# A nanobody against a SmpA/OmlA domain lipoprotein

The target is a lipoprotein SmpA/OmlA domain-containing protein from unclassified Candidatus Omnitrophota, possibly represented here by a single domain.

Target sequence: MIPLRRKCLLVAAAALFLSGCAKLQHLDQLLTLKDLSEEQERLHQHVKKQDDRFKALLGAVEDKTIGRYADERKILKNFGEPVYREEMAQGNQKFNRWTYRYTTRFFDSPKVYLYLDSSGHLLRWELIGGEHGTIQ

Starting nanobody sequence: QVQLVESGGGLVQAGGSLRLSCAASGYTSSIYWMGWYRQAPGKERELVAGINAGDGSTYYADSVKGRFTISRDNAKNTVYLQMNSLKPEDTAVYYCAATPKRGVVPSYWGQGTQVTVSS

Predicted structure:
Amino acid sequence: MIPLRRKCLLVAAAALFLSGCAKLQHLDQLLTLKDLSEEQERLHQHVKKQDDRFKALLGAVEDKTIGRYADERKILKNFGEPVYREEMAQGNQKFNRWTYRYTTRFFDSPKVYLYLDSSGHLLRWELIGGEHGTIQ
Amino acid sequence: QVQLVESGGGLVQAGGSLRLSCAASGYTSSIYWMGWYRQAPGKERELVAGINAGDGSTYYADSVKGRFTISRDNAKNTVYLQMNSLKPEDTAVYYCAATPKRGVVPSYWGQGTQVTVSS
């Protein structure tokens, strides 16, 4: 016959073990939430960086200094990747249109087109923004 | 509807200077951009320098920065390319080109002028 004290000890040990498992599961949930929060912060910083770069491009177009960045390498270095690229043609000559805008669009948000030849030289640019749209 | 006439090409010693001129006539108010391309034998035509007709913004190829200067006389509808410190590698046919306000790439071309830089 097993003494009652030994049966109580086994139950108590199992209860402590189950309590430890619950704490480990809760910690795993907290680590998952921390990872999601860090990913959201990294995404927010990426969006902010891209929007700040577009503000710089918009400023260069508006103050007429965009010609200082007249090649693909300088454009990418100073303003980052465009949100969209499209190959276009005029007669038998091909060129590329790069679209820059804020990451989150809003009503009448400004947009800049940059036009580059096949060698990456800036040929032309346009500022489009609802009530303030300009072609240059 | 726009005619471009180049002048000022020739033979020059290395280290010398030349000034190219491109006179535009016709519907010159339709011009957005004017510039210079060059083509050496066996090479593709390359953009050398350009100027925006509206805001006066300029472009230079890396190979000519600090040596070449583009300028425009709006009263004469003429674009100039001042070429200093010329090198044998600058030897080419130089073409004036213009882009209309509704275009992206040049639609008007001059006949070309030969620049030869001897050692």

The site centres on the target's strand residues Gln90, Gln93, Phe95, Tyr115 and Leu123 to Trp125, and extends to loops (Lys64, Ala70, Asp117, His121, Gln136) and helices (Arg73, Lys74). The nanobody's CDR3 lies against the strands, CDR1 meets Arg124 and Gln136, and CDR2 and the framework cover the remainder. Numbering is sequential along each chain and follows no antibody scheme.

Every structure and effect described here is a computational prediction, and none is a measurement. Each variant is built from, and compared with, the best design so far, called the working design.

## CDR1 and CDR2 around the target's Arg124 and Trp125

The first variant changes tyrosine 32 to arginine in CDR1 and is expected to hurt binding. In the starting design, the ring of Tyr32 rests against the target's Arg124 and Gln136, whereas the variant cannot be placed reliably. The ring's packing may be hard to replace in this setting, particularly with a positive charge beside Arg124.

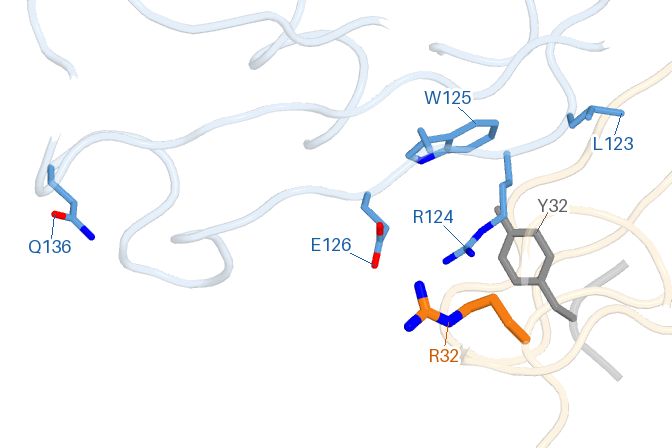
Tyrosine 32 (gray) to arginine (orange), with the target's Leu123, Arg124, Trp125, Glu126 and Gln136 in blue. Dashes in these pictures mark polar contacts in a single prediction; only those that persist from model to model count as bonds in the text.

Changing asparagine 52 to lysine in CDR2 is predicted to hurt. Asn52 only grazes the target's Trp125, and with lysine the binding mode becomes uncertain. So light a contact explains little, although a longer side chain might disturb the loop.

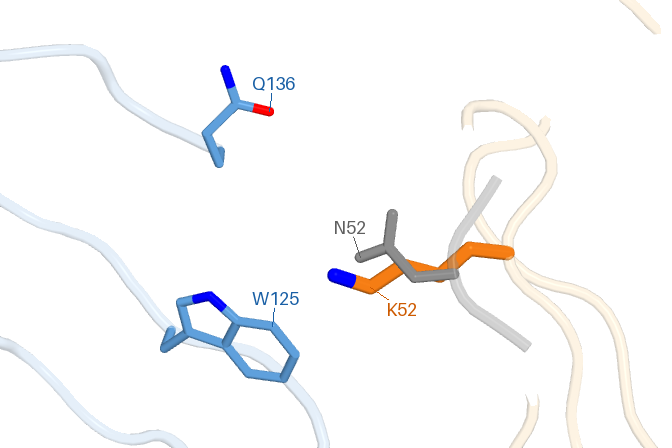
Asparagine 52 to lysine, near the target's Trp125 and Gln136.

Serine 57 to valine, also in CDR2, is expected to make little difference. Valine turns a glancing contact with the target's Lys64 and Trp125 into packing, and the binder's Asp62 gains a salt bridge to the target's Lys74. These additions bring no clear benefit, so the working design keeps serine.

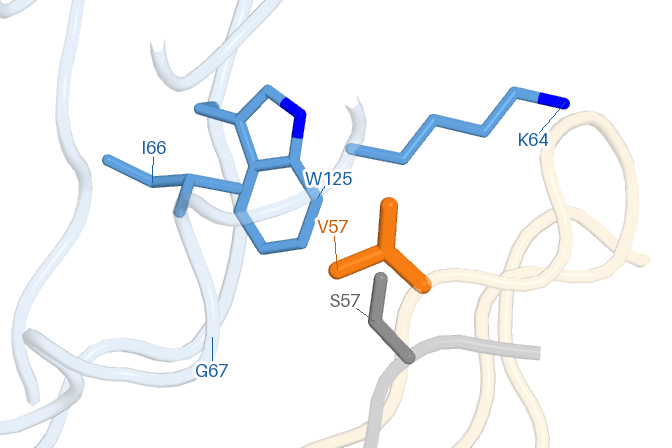
Serine 57 to valine, with the target's Lys64, Ile66, Gly67 and Trp125.

## The CDR3 strand contacts and the neighbouring loops

Together, valine 105 to proline and proline 106 to leucine are expected to hurt. The binder's Val105 packs against the target's Gln90, Gln93 and Phe95, while the backbone at 105 and 106 hydrogen-bonds to Gln90 and Gln93, respectively. The variant has no dependable pose. Moving the proline may reshape this stretch of CDR3, but the two changes cannot be judged separately.

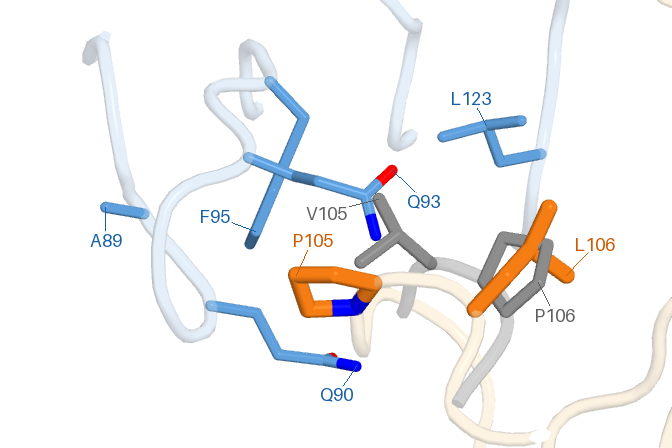
Valine 105 to proline and proline 106 to leucine, laid onto the earlier design's pose near the target's Gln90, Gln93 and Phe95.

The prediction for valine 104 to tryptophan is that it hurts. This CDR3 valine sits among the target's Phe95, Tyr115 and Leu123, with its backbone hydrogen-bonded to Gln90. With tryptophan the arrangement is unresolved, which suggests that the hydrophobic patch has little room for an indole ring.

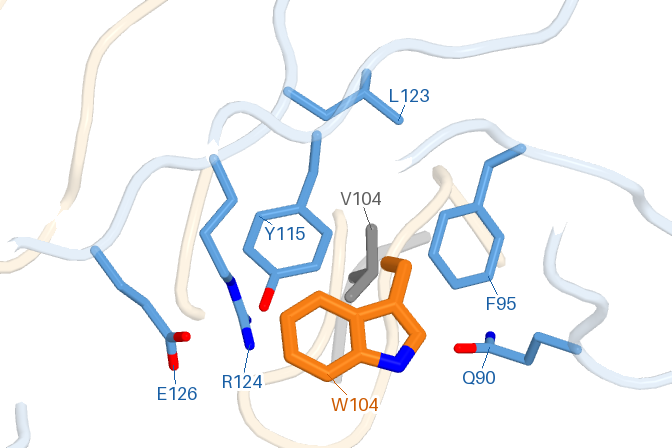
Valine 104 to tryptophan, among the target's Gln90, Phe95, Tyr115 and Leu123.

In CDR1, tyrosine 32 to asparagine is expected to hurt. The ring that lies against the target's Arg124 and Gln136 gives way to a short amide, and no clear complex emerges. Asparagine may lack the reach to cover that surface.

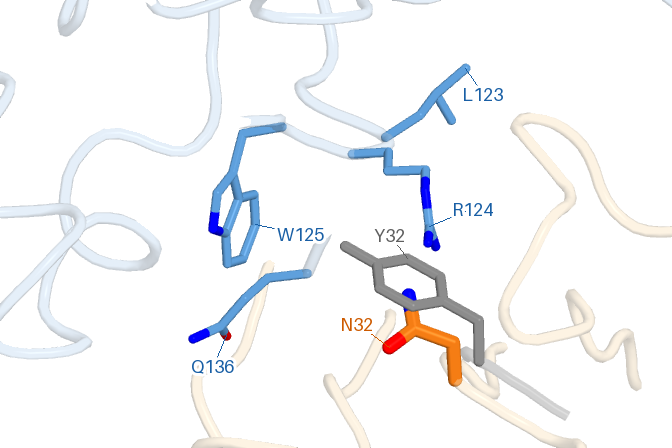
Tyrosine 32 to asparagine, beside the target's Leu123, Arg124, Trp125 and Gln136.

Proline 100 to threonine in CDR3 is predicted to hurt. Pro100 engages the target's Arg124 through a backbone hydrogen bond, and the variant's position on the target is uncertain. Threonine could in principle make the same bond, so proline's contribution may be to hold the loop in shape.

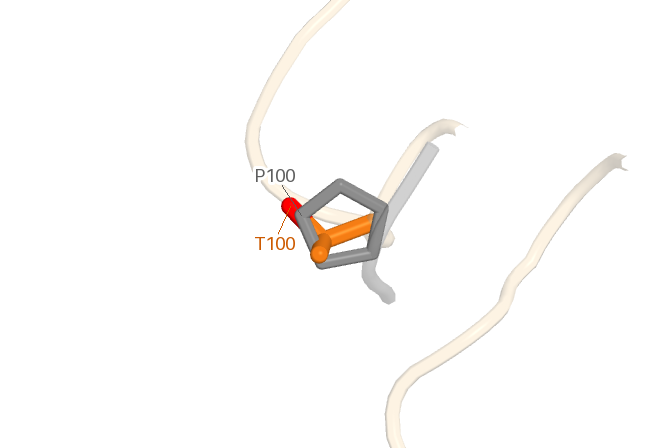
Proline 100 to threonine, laid onto the earlier design's pose, with no target residue close enough to be drawn.

When the change is serine 57 to glycine, it is expected to hurt. The CDR2 serine only brushes the target's Lys64 and Trp125, yet without it the nanobody has no well-defined placement. Since valine is tolerated here, glycine's flexibility is a plausible cause.

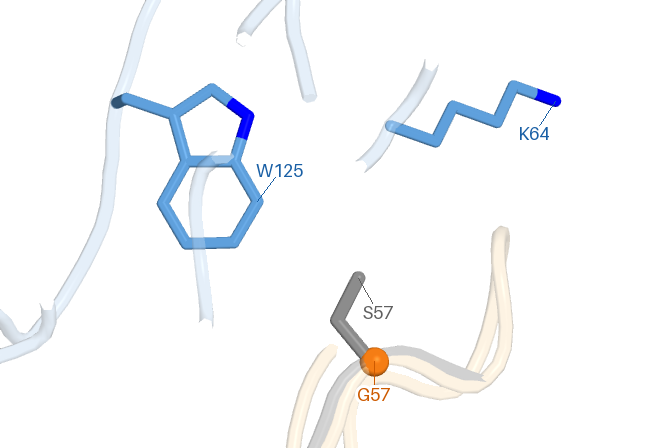
Serine 57 to glycine, laid onto the earlier design's pose near the target's Lys64 and Trp125.

Valine 104 to proline is expected to hurt. Valine's packing with the target's Phe95, Tyr115 and Leu123 and its backbone bond to Gln90 give way to an unsettled pose. Proline restricts the backbone and lacks an amide hydrogen, so this position probably depends on main-chain geometry as well as size.

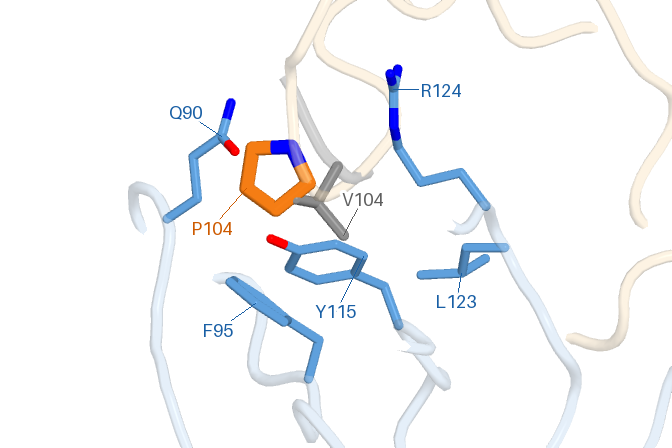
Valine 104 to proline, with the target's Gln90, Phe95, Tyr115 and Leu123.

Valine 105 to leucine is expected to help, and this variant becomes the working design. Leucine retains the backbone bond to the target's Gln90 and the packing with Gln90, Gln93 and Phe95. Elsewhere, the binder's Asp62 gains a salt bridge to the target's Lys74, while its Pro106 loses the bond to Gln93. Because the partners at 105 are unchanged, a better fit from the slightly longer side chain is only an inference.

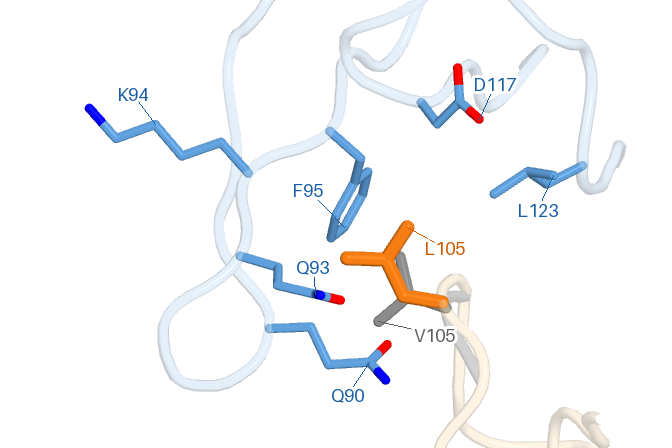
Valine 105 to leucine, with the target's Gln90, Gln93, Phe95 and Asp117.

## CDR2 and CDR3 along the target's strands

The combination of asparagine 52 to arginine and lysine 101 to arginine is expected to hurt considerably. The binder's Asn52 lightly meets the target's Trp125, and the backbone of its Lys101 bonds to Arg124. The variant yields no trustworthy arrangement. The earlier lysine result casts suspicion on position 52, but neither arginine is tested alone.

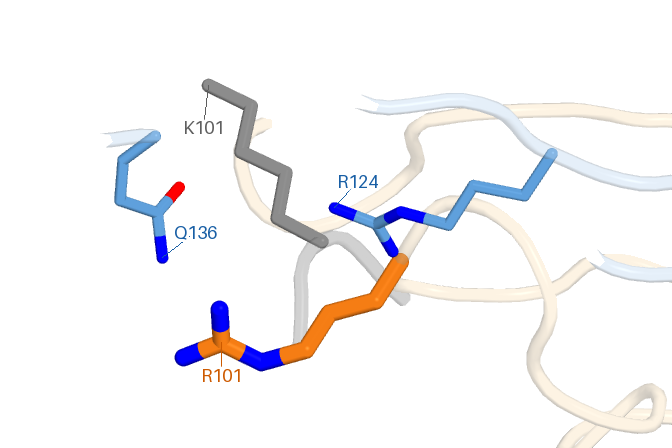
Lysine 101 to arginine, laid onto the earlier design's pose beside the target's Arg124 and Gln136.

On its own, asparagine 52 to leucine is predicted to hurt greatly. A hydrophobic residue might seem to suit the target's nearby Trp125, but the complex is left ill-defined. Charged and uncharged replacements both fare poorly, suggesting that asparagine's small polar side chain supports CDR2 itself.

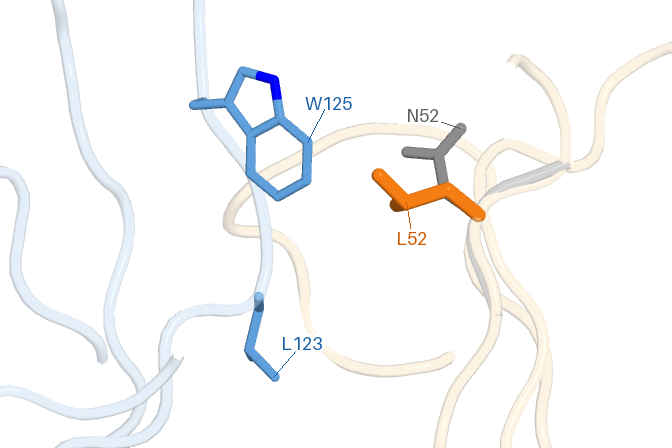
Asparagine 52 to leucine, laid onto the earlier design's pose near the target's Leu123 and Trp125.

Leucine 105 to phenylalanine is expected to hurt badly. Leucine fits against the target's Gln90, Gln93 and Phe95, whereas the aromatic variant finds no convincing placement. The space appears to accept a branched aliphatic group more readily than a broad, rigid ring.

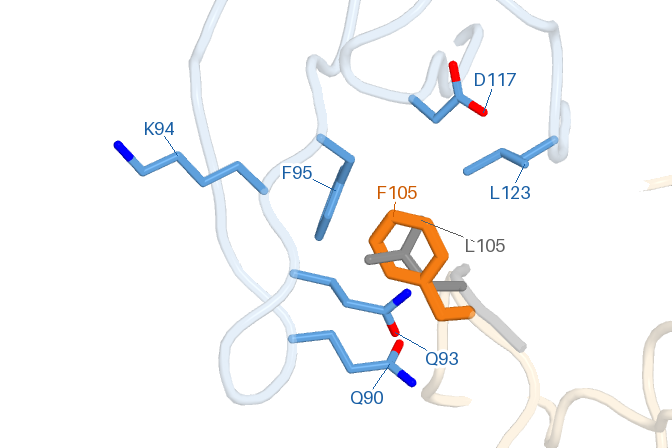
Leucine 105 to phenylalanine, with the target's Gln90, Gln93, Phe95 and Asp117.

Threonine 99 to isoleucine and glycine 103 to glutamate, both in CDR3, are together expected to help and are carried forward. Thr99 has no stable contact with the target, but isoleucine reaches its Leu123. Glutamate keeps glycine's backbone bond to the target's Arg124 and adds packing and a hydrogen bond with Gln90. Meanwhile, the binder's Pro100 and Lys101 lose their backbone bonds to Arg124, and its Ser107 loses a bond to Gln90. The new contacts apparently outweigh these losses, though the credit cannot be divided between the changes.

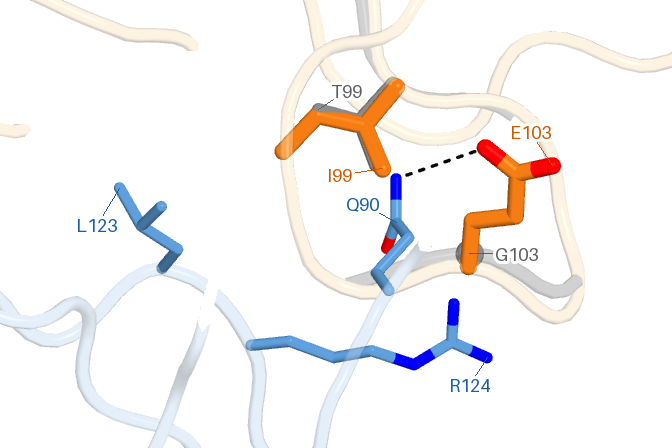
Threonine 99 to isoleucine and glycine 103 to glutamate, with the target's Gln90, Leu123 and Arg124.

With valine 104 to glutamate, the change is expected to hurt severely. Val104 now packs against the target's Phe95 and Tyr115 and still bonds to Gln90 through its backbone. The glutamate variant cannot be positioned with confidence, plausibly because a carboxylate is costly to bury against aromatic rings.

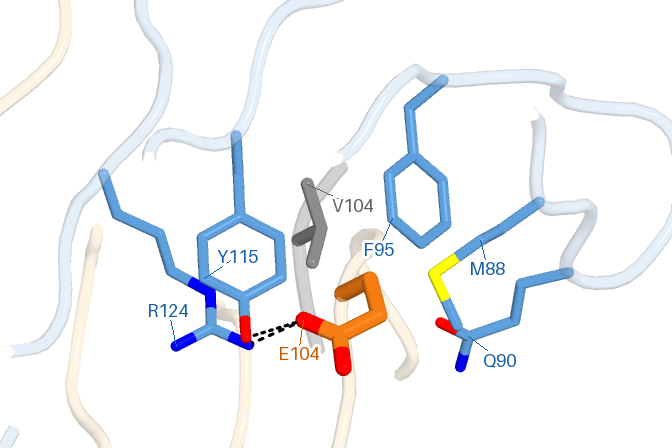
Valine 104 to glutamate, near the target's Gln90, Phe95, Tyr115 and Arg124.

Pairing tyrosine 59 to phenylalanine with leucine 105 to tyrosine is predicted to hurt substantially. In the working design, Tyr59 of CDR2 lies against the target's Ala70 and His121, and Leu105 against its Gln90, Gln93, Phe95 and Asp117. The variant's binding mode is indeterminate. Given the phenylalanine result at 105, a ring there could account for the loss, leaving the role of the Tyr59 hydroxyl unknown.

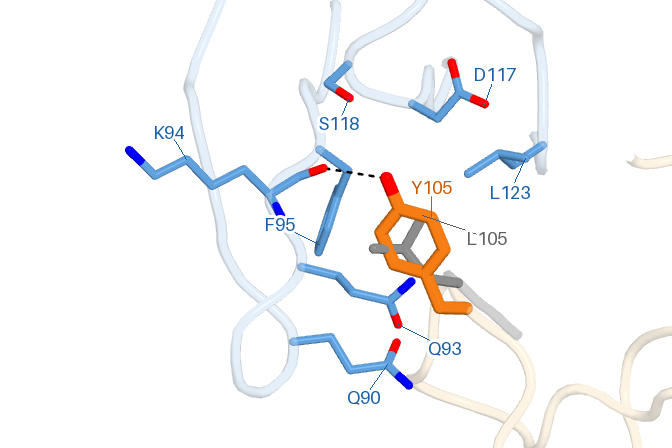
Leucine 105 to tyrosine, with the target's Gln90, Gln93, Phe95 and Asp117.

## CDR3 and CDR1 beside the target's Arg124

Arginine 102 to glutamine in CDR3 is expected to be roughly neutral and is not retained. Both side chains only skim the target's Arg124, although the binder's Lys101 regains its backbone bond to that residue. The charge at 102 seems to matter little.

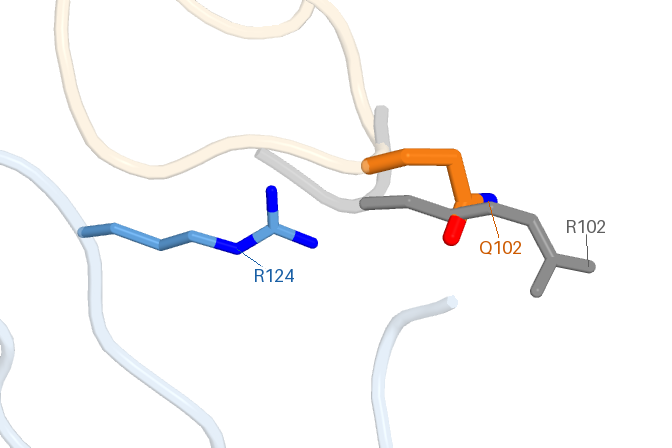
Arginine 102 to glutamine, beside the target's Arg124.

Tyrosine 32 to arginine, made in the current working design, is expected to help and is kept. Tyr32 at this stage packs only against the target's Arg124. Arginine preserves that packing and adds a hydrogen bond to the backbone of the target's Leu123, despite bringing two positive charges close together. The binder's Asp62 also recovers a salt bridge to the target's Arg73. The same change is unfavorable in the starting design, so the intervening CDR3 changes presumably create a setting that accommodates it.

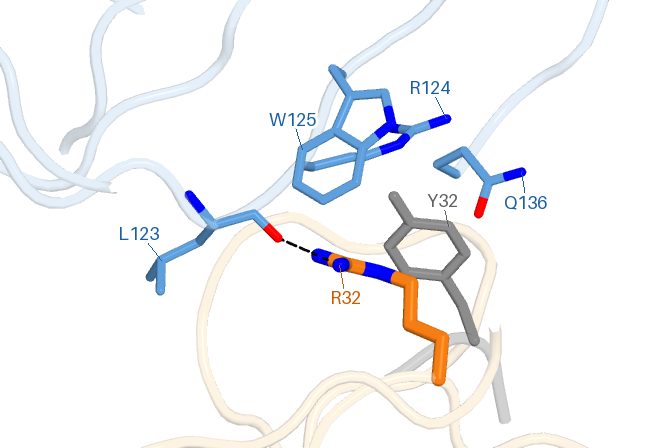
Tyrosine 32 to arginine, with the target's Leu123, Arg124, Trp125 and Gln136.

## The interface as a whole

The best design carries Arg32, Ile99, Glu103 and Leu105. It is predicted to bind far better than the starting nanobody, although confidence in the modelled interface is only moderate.

Final nanobody sequence: QVQLVESGGGLVQAGGSLRLSCAASGYTSSIRWMGWYRQAPGKERELVAGINAGDGSTYYADSVKGRFTISRDNAKNTVYLQMNSLKPEDTAVYYCAAIPKREVLPSYWGQGTQVTVSS

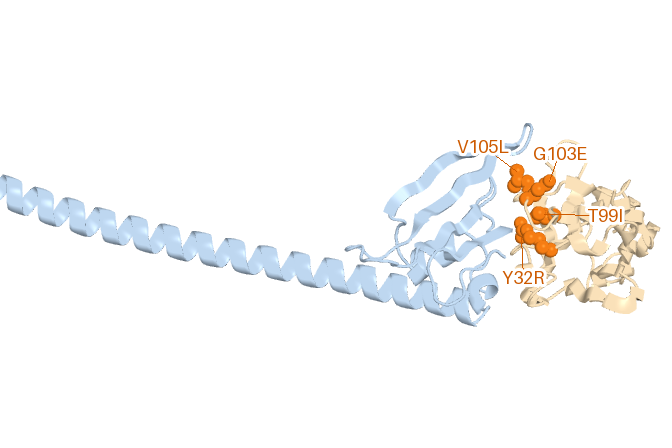
The final complex, with the target in pale blue, the binder in pale orange and side chains that differ from the start as orange spheres.

The predictions favor a CDR3 that meets the target's strands with aliphatic side chains of modest size. The binder's Val104 suits the target's Phe95 and Tyr115, and its Leu105 suits Gln90, Gln93, Phe95 and Asp117, with both backbones bonded to Gln90. The binder's Ile99 and Glu103 are favored as a pair, supplying hydrophobic contact with the target's Leu123 and a polar partner for Gln90. With this CDR3 in place, the long side chain of the binder's Arg32 can reach the Leu123 backbone. The binder's Trp33 also packs against Leu123, while its Tyr59 at the target's His121 and its Asp62 at Arg73 provide outlying contacts whose individual value is untested.

Binder positions 57 and 102 allow some variation without predicted gain. The predictions favor keeping Asn52 and Pro100, and avoiding glycine at 57, asparagine at 32, aromatic rings at 105, and tryptophan, proline or glutamate at 104.